Side-chain substitutions in a nanobody against a TetR/AcrR family regulator

The target is a TetR/AcrR family transcriptional regulator C-terminal ligand-binding domain-containing protein from Actinomycetes.

Target sequence: MAAYRRLATTAPLPDTGTLRGDVLELLRGANRHWSSPLGAILRELLSAAGGATDFLAQLQDRSGEAAAAPWLTVLGRAVARGEVAPEALHPRVATVAVVLLRNEFVVRGVPTAPDDVLVEITDEVYLPLVRSRGTAPG

Starting nanobody, numbered sequentially along the chain: EVQLQASGGGLVQAGGSLRLSCAASRSILRFVLMGWYRQAPGKQRELVASIVNDGTTVYPDSVKGRFAISRDNAENTVYLQMNSLKPEDTAVYYCNTRTFRGGSFWGQGTQVTVSS

Computed backbone of the complex, before any changes:
Amino acid sequence: MAAYRRLATTAPLPDTGTLRGDVLELLRGANRHWSSPLGAILRELLSAAGGATDFLAQLQDRSGEAAAAPWLTVLGRAVARGEVAPEALHPRVATVAVVLLRNEFVVRGVPTAPDDVLVEITDEVYLPLVRSRGTAPG
Amino acid sequence: EVQLQASGGGLVQAGGSLRLSCAASRSILRFVLMGWYRQAPGKQRELVASIVNDGTTVYPDSVKGRFAISRDNAENTVYLQMNSLKPEDTAVYYCNTRTFRGGSFWGQGTQVTVSS
């Protein structure tokens, strides 16, 4: 929890006034991170290990909780202002966009994701998923 | 598992003030979103204040300027300061939280009655 709190306080979260704007800015930040030299090292570790070791699994769990916090905070603000229903506020829902971005780097091997891919993830996957929560079909 | 204990309700004259408390069984640093809701008889439950873990607060127009949500991390408590109370504010008030792990938890209600 201490490392999570330090990470959460070292960079300001986007506050564009809309969920879409905030998610795009979070994705752009993640894209820059995965494109960096450190990001390339992490991609090599994830690709080579296949996720089999207990050590790598523990790193993924702790990194996953820290990576989820910004997404949950941005989504929490959208809920608070009535843009989406509270039922959208779930860590699997909140992080789907960054998981899809990670797939571009780890599986597809891109050096960076084009911005139109980030827009596609946001508009075609993230926003429809989030907006469907709390609206129960009959 | 999070348990929430709401308290501070009561009978108050119109124009008066009350402060509601919501004490949590766990550190409130675990919460993404904390909120106060109210429900009058025969009406839908409605949000009256929310606070996000980054400090952002939101109020509906019906209470804006009269109600203030706050928190005390050391006491693991969320507060609702209600000023300039009107008979229309009469309701059972509930606190709710959503955690970083996706859990949603409700406190028991506390009655607020505002007499003319």

Every structure here, and every gain, loss or lack of change, is a computational estimate rather than a measurement.

1. The first candidate substitutes V to F at position 58, in the nanobody's CDR2, where V58 rests against target A80. When this is modeled, the stability of the complex is essentially unaffected. F58 reaches target R81 as well as A80, which suggests room for a ring but little reward for one. The starting design remains the baseline, the best design so far.

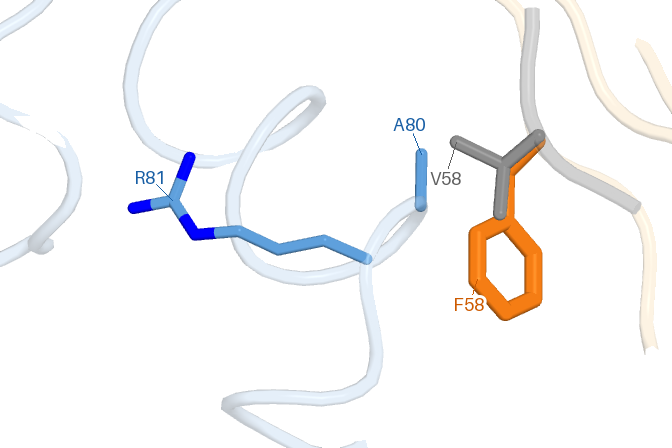
V to F at position 58 beside target A80 and R81, with the old side chain gray, the new one orange and target residues blue. These views use one predicted model apiece and draw its polar contacts as dashes; the text follows the consensus of the predictions, so the two can differ.

2. Next is N to D at position 53, in CDR2, where N53 lies against target T73 and hydrogen-bonds to it. Relative to the baseline, this candidate is predicted to bind better. D53 keeps the same contacts, so the gain may come from a carboxylate accepting a stronger hydrogen bond than an amide of similar size. D53 joins the baseline.

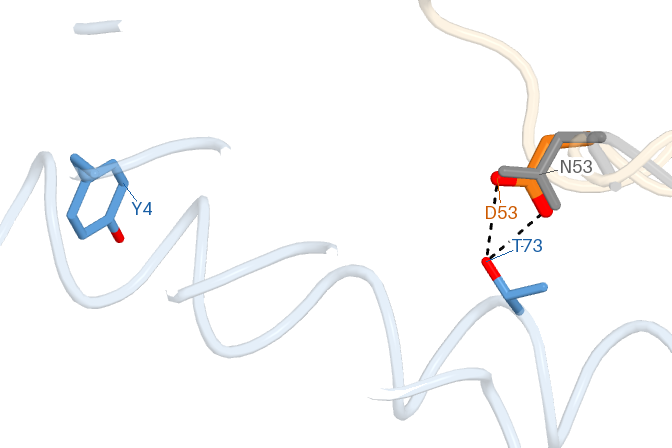
N to D at position 53, with target Y4 and T73.

3. R to Y at position 101, in CDR3, replaces a side chain that forms a salt bridge with target E65. The variant is predicted to be strongly affinity-lowering. It has no reliably modeled position on the target, so its contacts are unknown, though a neutral ring could not preserve the charge pair. R101 stays.

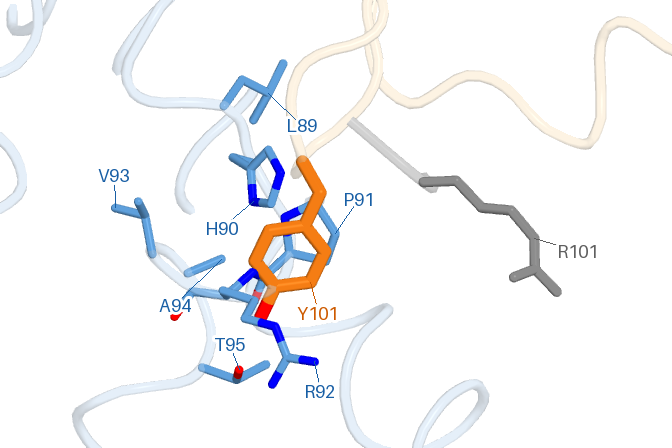
R to Y at position 101, overlaid on the baseline pose near target residues L89 through T95.

4. This candidate combines L to I at position 33, in CDR1, with S to V at position 50 and V to L at position 58, in CDR2. L33 contacts target V79 and L89, while S50 grazes target A80 and V58 rests on it. Predicted affinity worsens sharply, and the baseline stands. No dependable complex emerges. Altered branching or bulk may spoil the fit, but no single substitution can be blamed.

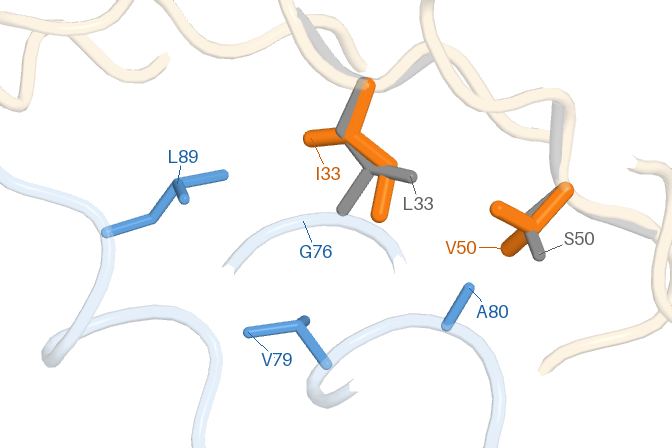
L to I at position 33 and S to V at position 50, overlaid on the baseline pose with target G76, V79, A80 and L89.

5. R to H at position 98 changes a CDR3 residue that lies against target P86 and L89 and hydrogen-bonds to the P86 backbone. In the model, the complex is stabilized. H98 gives up the hydrogen bond but touches both residues, and binder D54 now also presses against target R77. A compact ring plausibly suits this nonpolar patch better than a long, charged chain. H98 is carried forward.

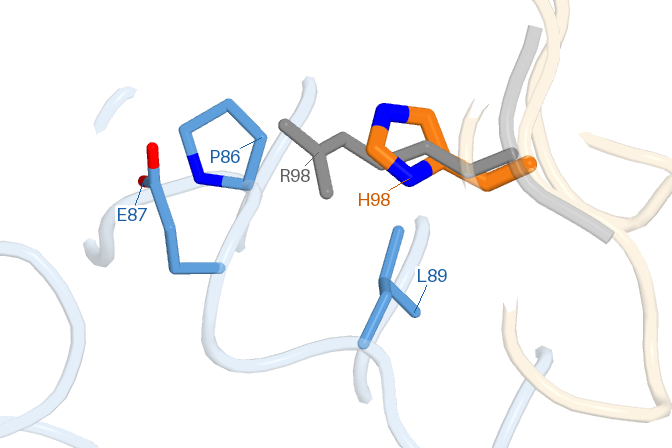
R to H at position 98, with target P86, E87 and L89.

6. R to L at position 30, in CDR1, alters a residue that only brushes target A2. The candidate is expected to bind about as well as the baseline and is not adopted. L30 merely brushes target M1 instead, so this position seems peripheral.

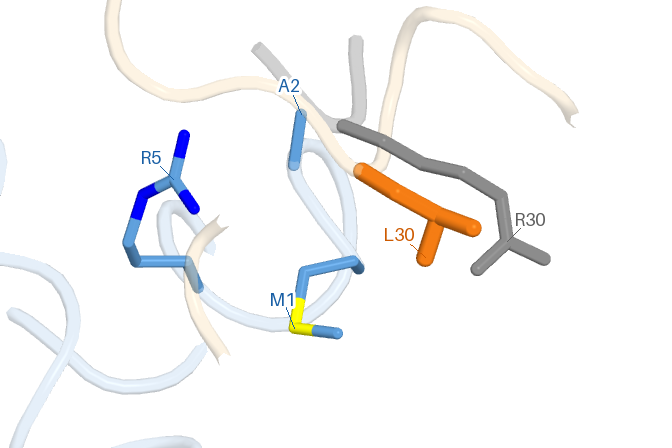
R to L at position 30, with target M1, A2 and R5.

7. Here L to Y at position 33 accompanies D to Q at position 53 and F to I at position 100, in CDR3. L33 contacts target V79 and L89, D53 hydrogen-bonds to target T73, and F100 lies against target R5, A69 and L72. The variant is computed to lower affinity greatly and is dropped. The nanobody sits differently: Y33 retains only target L89, while I100 contacts target E65 and Q53 grazes it. Losing several original contacts together probably explains the decline.

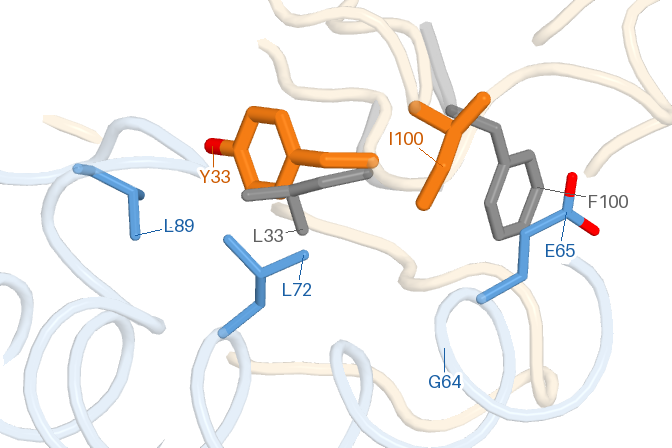
F to I at position 100 and L to Y at position 33, with the baseline overlaid on the new pose near target G64, E65, L72 and L89.

8. The substitutions are R to E at position 30, S to L at position 50 and D to E at position 53. R30 and S50 lightly touch target A2 and A80, respectively, and D53 hydrogen-bonds to target T73. Predicted affinity is roughly maintained, and the baseline stays. The binding arrangement changes, however: E30 has no lasting partner, L50 meets target L89, and E53 skims target E65 and A69. New contacts may offset lost ones, so this says little about tolerance in the original arrangement.

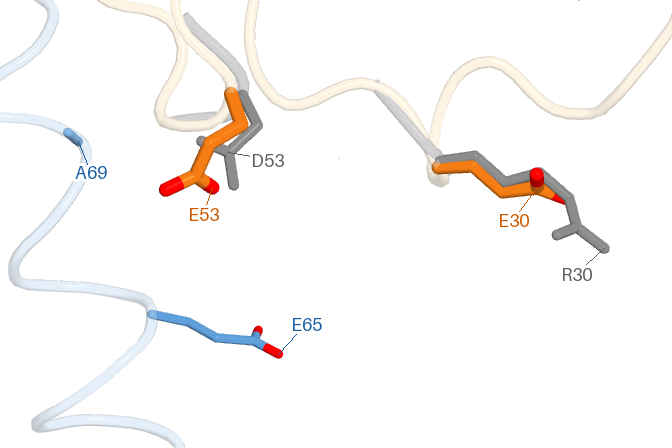
D to E at position 53 and R to E at position 30, with the baseline overlaid on the new pose near target E65 and A69.

9. D to Q at position 53 now comes alone, replacing the hydrogen-bond partner of target T73. When it is modeled, the complex is greatly destabilized. Q53 hardly touches T73. Since both N and D make the hydrogen bond, while neither Q nor E has done so, the site appears to need a short side chain. D53 stays.

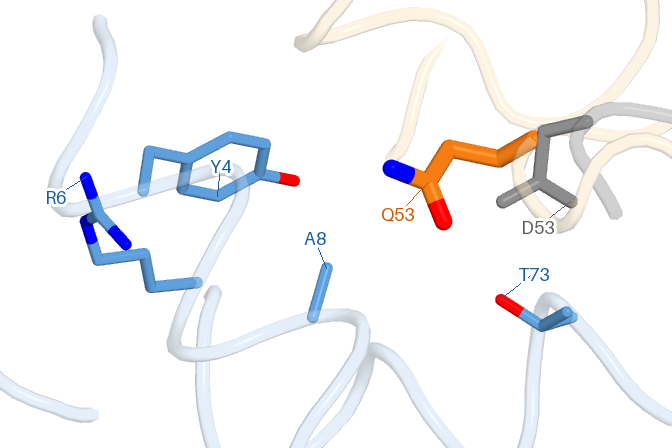
D to Q at position 53, with target Y4, R6, A8 and T73.

10. This candidate spans the three CDRs, with L to F at position 29, D to Y at position 54 and R to I at position 101. The L29 backbone hydrogen-bonds to target R5, and D54 contacts target T73 and forms a salt bridge with target R77. In this baseline, R101 only skims target M1 and P91. The candidate is predicted to bind far worse and is discarded. It cannot be placed with confidence. Loss of the salt bridge is a plausible cause, although the other substitutions may contribute.

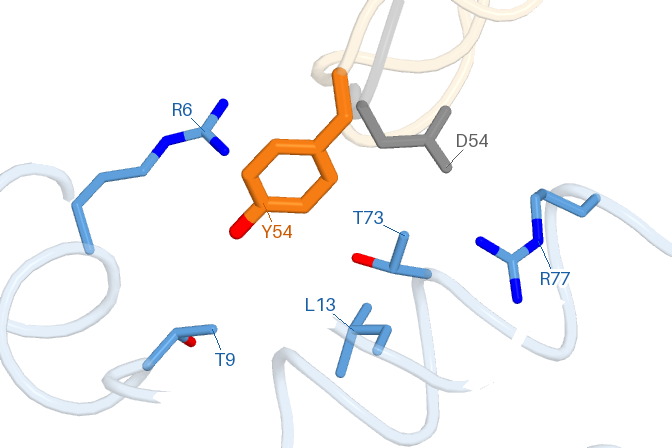
D to Y at position 54, overlaid on the baseline pose with target R6, T9, L13, T73 and R77.

11. F to M at position 100 replaces the ring lying against target R5, A69 and L72. The prediction classes this variant as affinity-lowering. M100 keeps only L72, suggesting that the flexible chain covers this surface less well. F100 is retained.

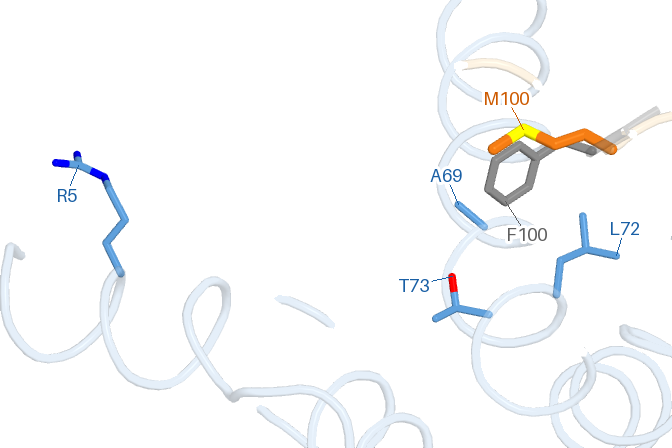
F to M at position 100, with target R5, A69, L72 and T73.

12. V to I at position 52, in CDR2, changes a residue seated against G76 and R77 on a target helix. Computed affinity falls steeply, and V52 stays. No trustworthy placement is found. Glycine lets a partner approach the helix backbone closely, so there may be no space for even one extra carbon.

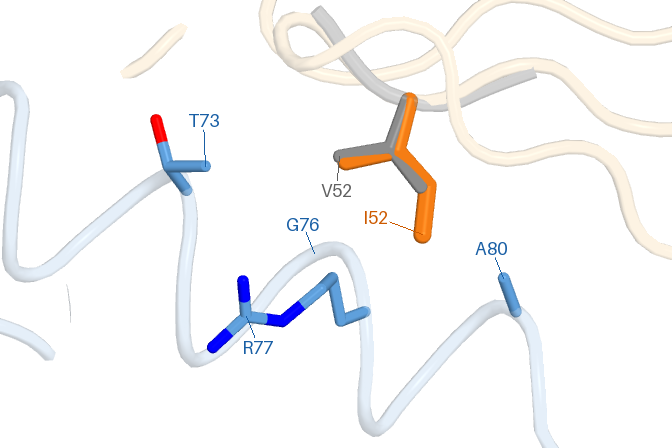
V to I at position 52, overlaid on the baseline pose with target T73, G76, R77 and A80.

13. R to Q at position 30 comes with D to Q at position 54 and R to Y at position 101. Both arginines touch the target only lightly, while D54 contacts target T73 and pairs with the charge of target R77. The modeled complex is severely destabilized, so the baseline is kept. The nanobody shifts, leaving neither glutamine a steady partner and Y101 just grazing target D61 and R92. The lost salt bridge is again a suspect, but Y101 was also unfavorable alone in candidate 3.

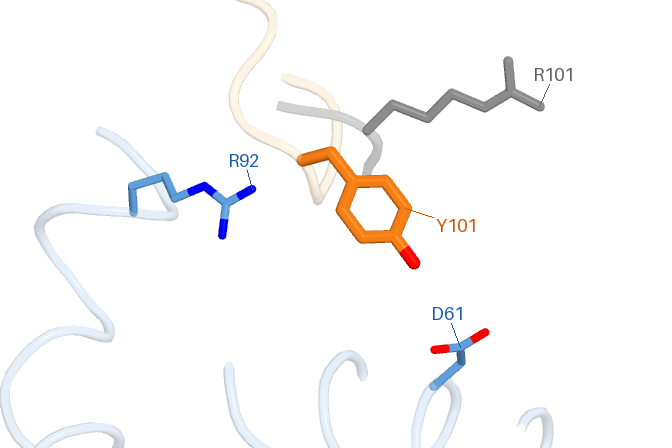
R to Y at position 101, with the baseline overlaid on the new pose near target D61 and R92.

14. This candidate carries V to E at position 58, R to K at position 101 and G to R at position 103, the latter two in CDR3. V58 rests on target A80, R101 skims target M1 and P91, and G103 has no consistent contact. Relative to the baseline, it is expected to bind better. E58 lies against target A80 and R81, K101 forms a salt bridge with target E65, and R103 remains unengaged. Better charge matching is a likely reason, though the individual contributions cannot be separated. All three substitutions enter the baseline.

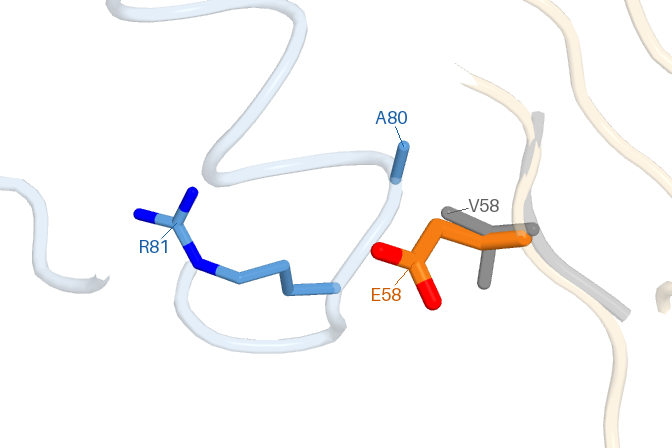
V to E at position 58, with target A80 and R81.

15. F to Y at position 100 adds a hydroxyl to the ring, which now contacts target A69 and L72. The variant is predicted to be affinity-preserving. Y100 keeps both contacts and adds target M1, but the salt bridge from binder K101 to target E65 disappears. These effects may cancel or may both be small. F100 stays.

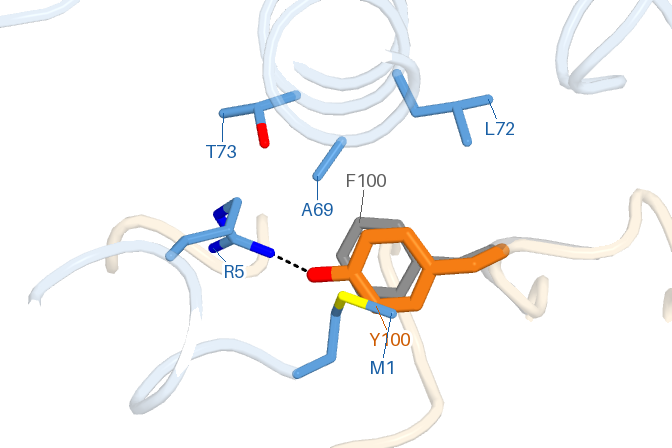
F to Y at position 100, with target M1, R5, A69, L72 and T73.

16. S to L at position 50 is tried alone, where S50 grazes target A80. Predicted affinity worsens greatly, and S50 is kept. No reliable binding arrangement appears. Leucine probably crowds the original interface, which would fit its being tolerated in candidate 8, where the nanobody sits differently.

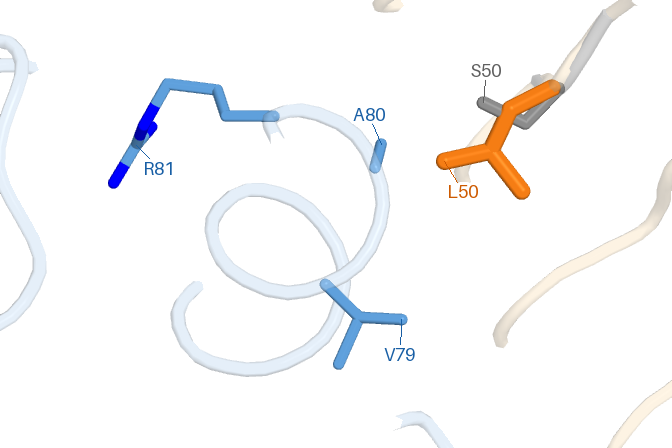
S to L at position 50, overlaid on the baseline pose with target V79, A80 and R81.

17. T to I at position 57 alters a CDR2 residue with no persistent target contact. The modeled complex is about as stable as before, and the baseline is unchanged. I57 also finds no partner, which probably explains the result. Binder K101 again loses its salt bridge with target E65, hinting that this pair contributes little by itself.

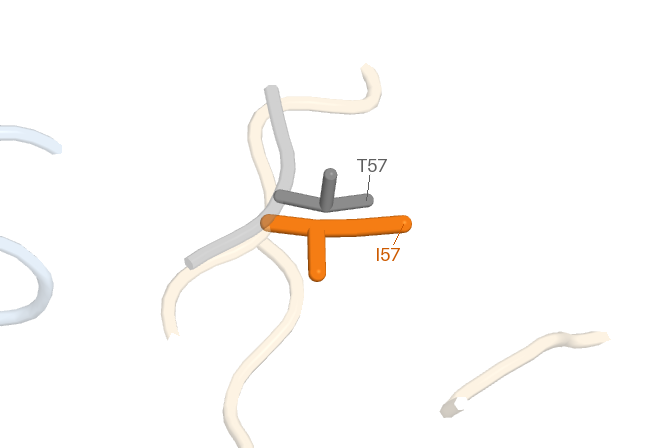
T to I at position 57, with no target residue near enough to be drawn.

18. F to I at position 100 comes alone, replacing the ring against target A69 and L72. Relative to the baseline, it is predicted to bind about the same and is not adopted. I100 keeps only L72, as M100 did on an earlier baseline, so local contacts do not explain their different outcomes. A new salt bridge between binder R30 and target E65 may compensate.

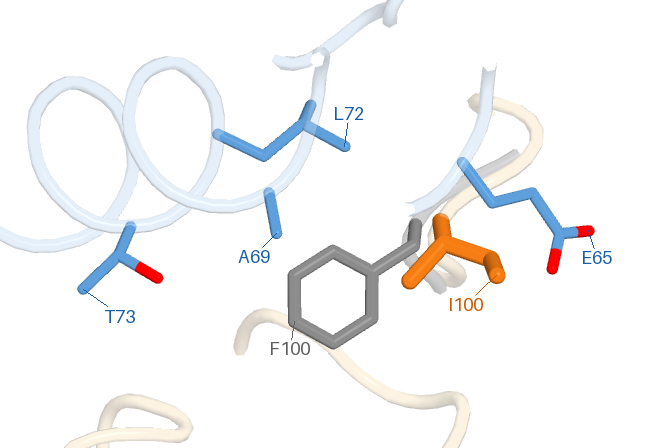
F to I at position 100, with target E65, A69, L72 and T73.

The best design overall is candidate 14, which carries D53, E58, H98, K101 and R103. It is predicted to bind far better than the starting nanobody, and its interface is modeled with confidence.

Final sequence: EVQLQASGGGLVQAGGSLRLSCAASRSILRFVLMGWYRQAPGKQRELVASIVDDGTTEYPDSVKGRFAISRDNAENTVYLQMNSLKPEDTAVYYCNTHTFKGRSFWGQGTQVTVSS

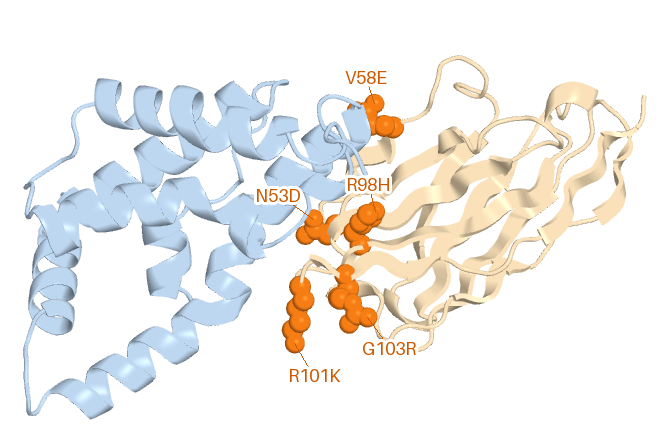
The whole final complex, with the target pale blue, the binder pale orange and side chains that differ from the start as orange spheres.

The predictions favor a binder that fits closely along the target's helical surface from E65 to R81 and covers the nearby P86 and L89. Nonpolar contact comes from binder V32 on target L72 and L89, L33 on target V79 and L89, and F100 on target A69 and L72. Position 100 accepts Y or I in the final design, whereas M is unfavorable in an earlier one. At position 98, the compact H is preferred to R against target P86 and L89.

The favored polar residues are a short hydrogen-bonding D53 for target T73 and an acidic D54 for target R77, although D54 is only ever replaced alongside other residues. E58 near target R81 and K101 near target E65 are favored as part of a set with R103. The predictions argue against enlarging V52 or S50 on their own, lengthening position 53 to Q, or placing Y at position 101, while substitutions at the peripheral positions 30 and 57 show no expected gain.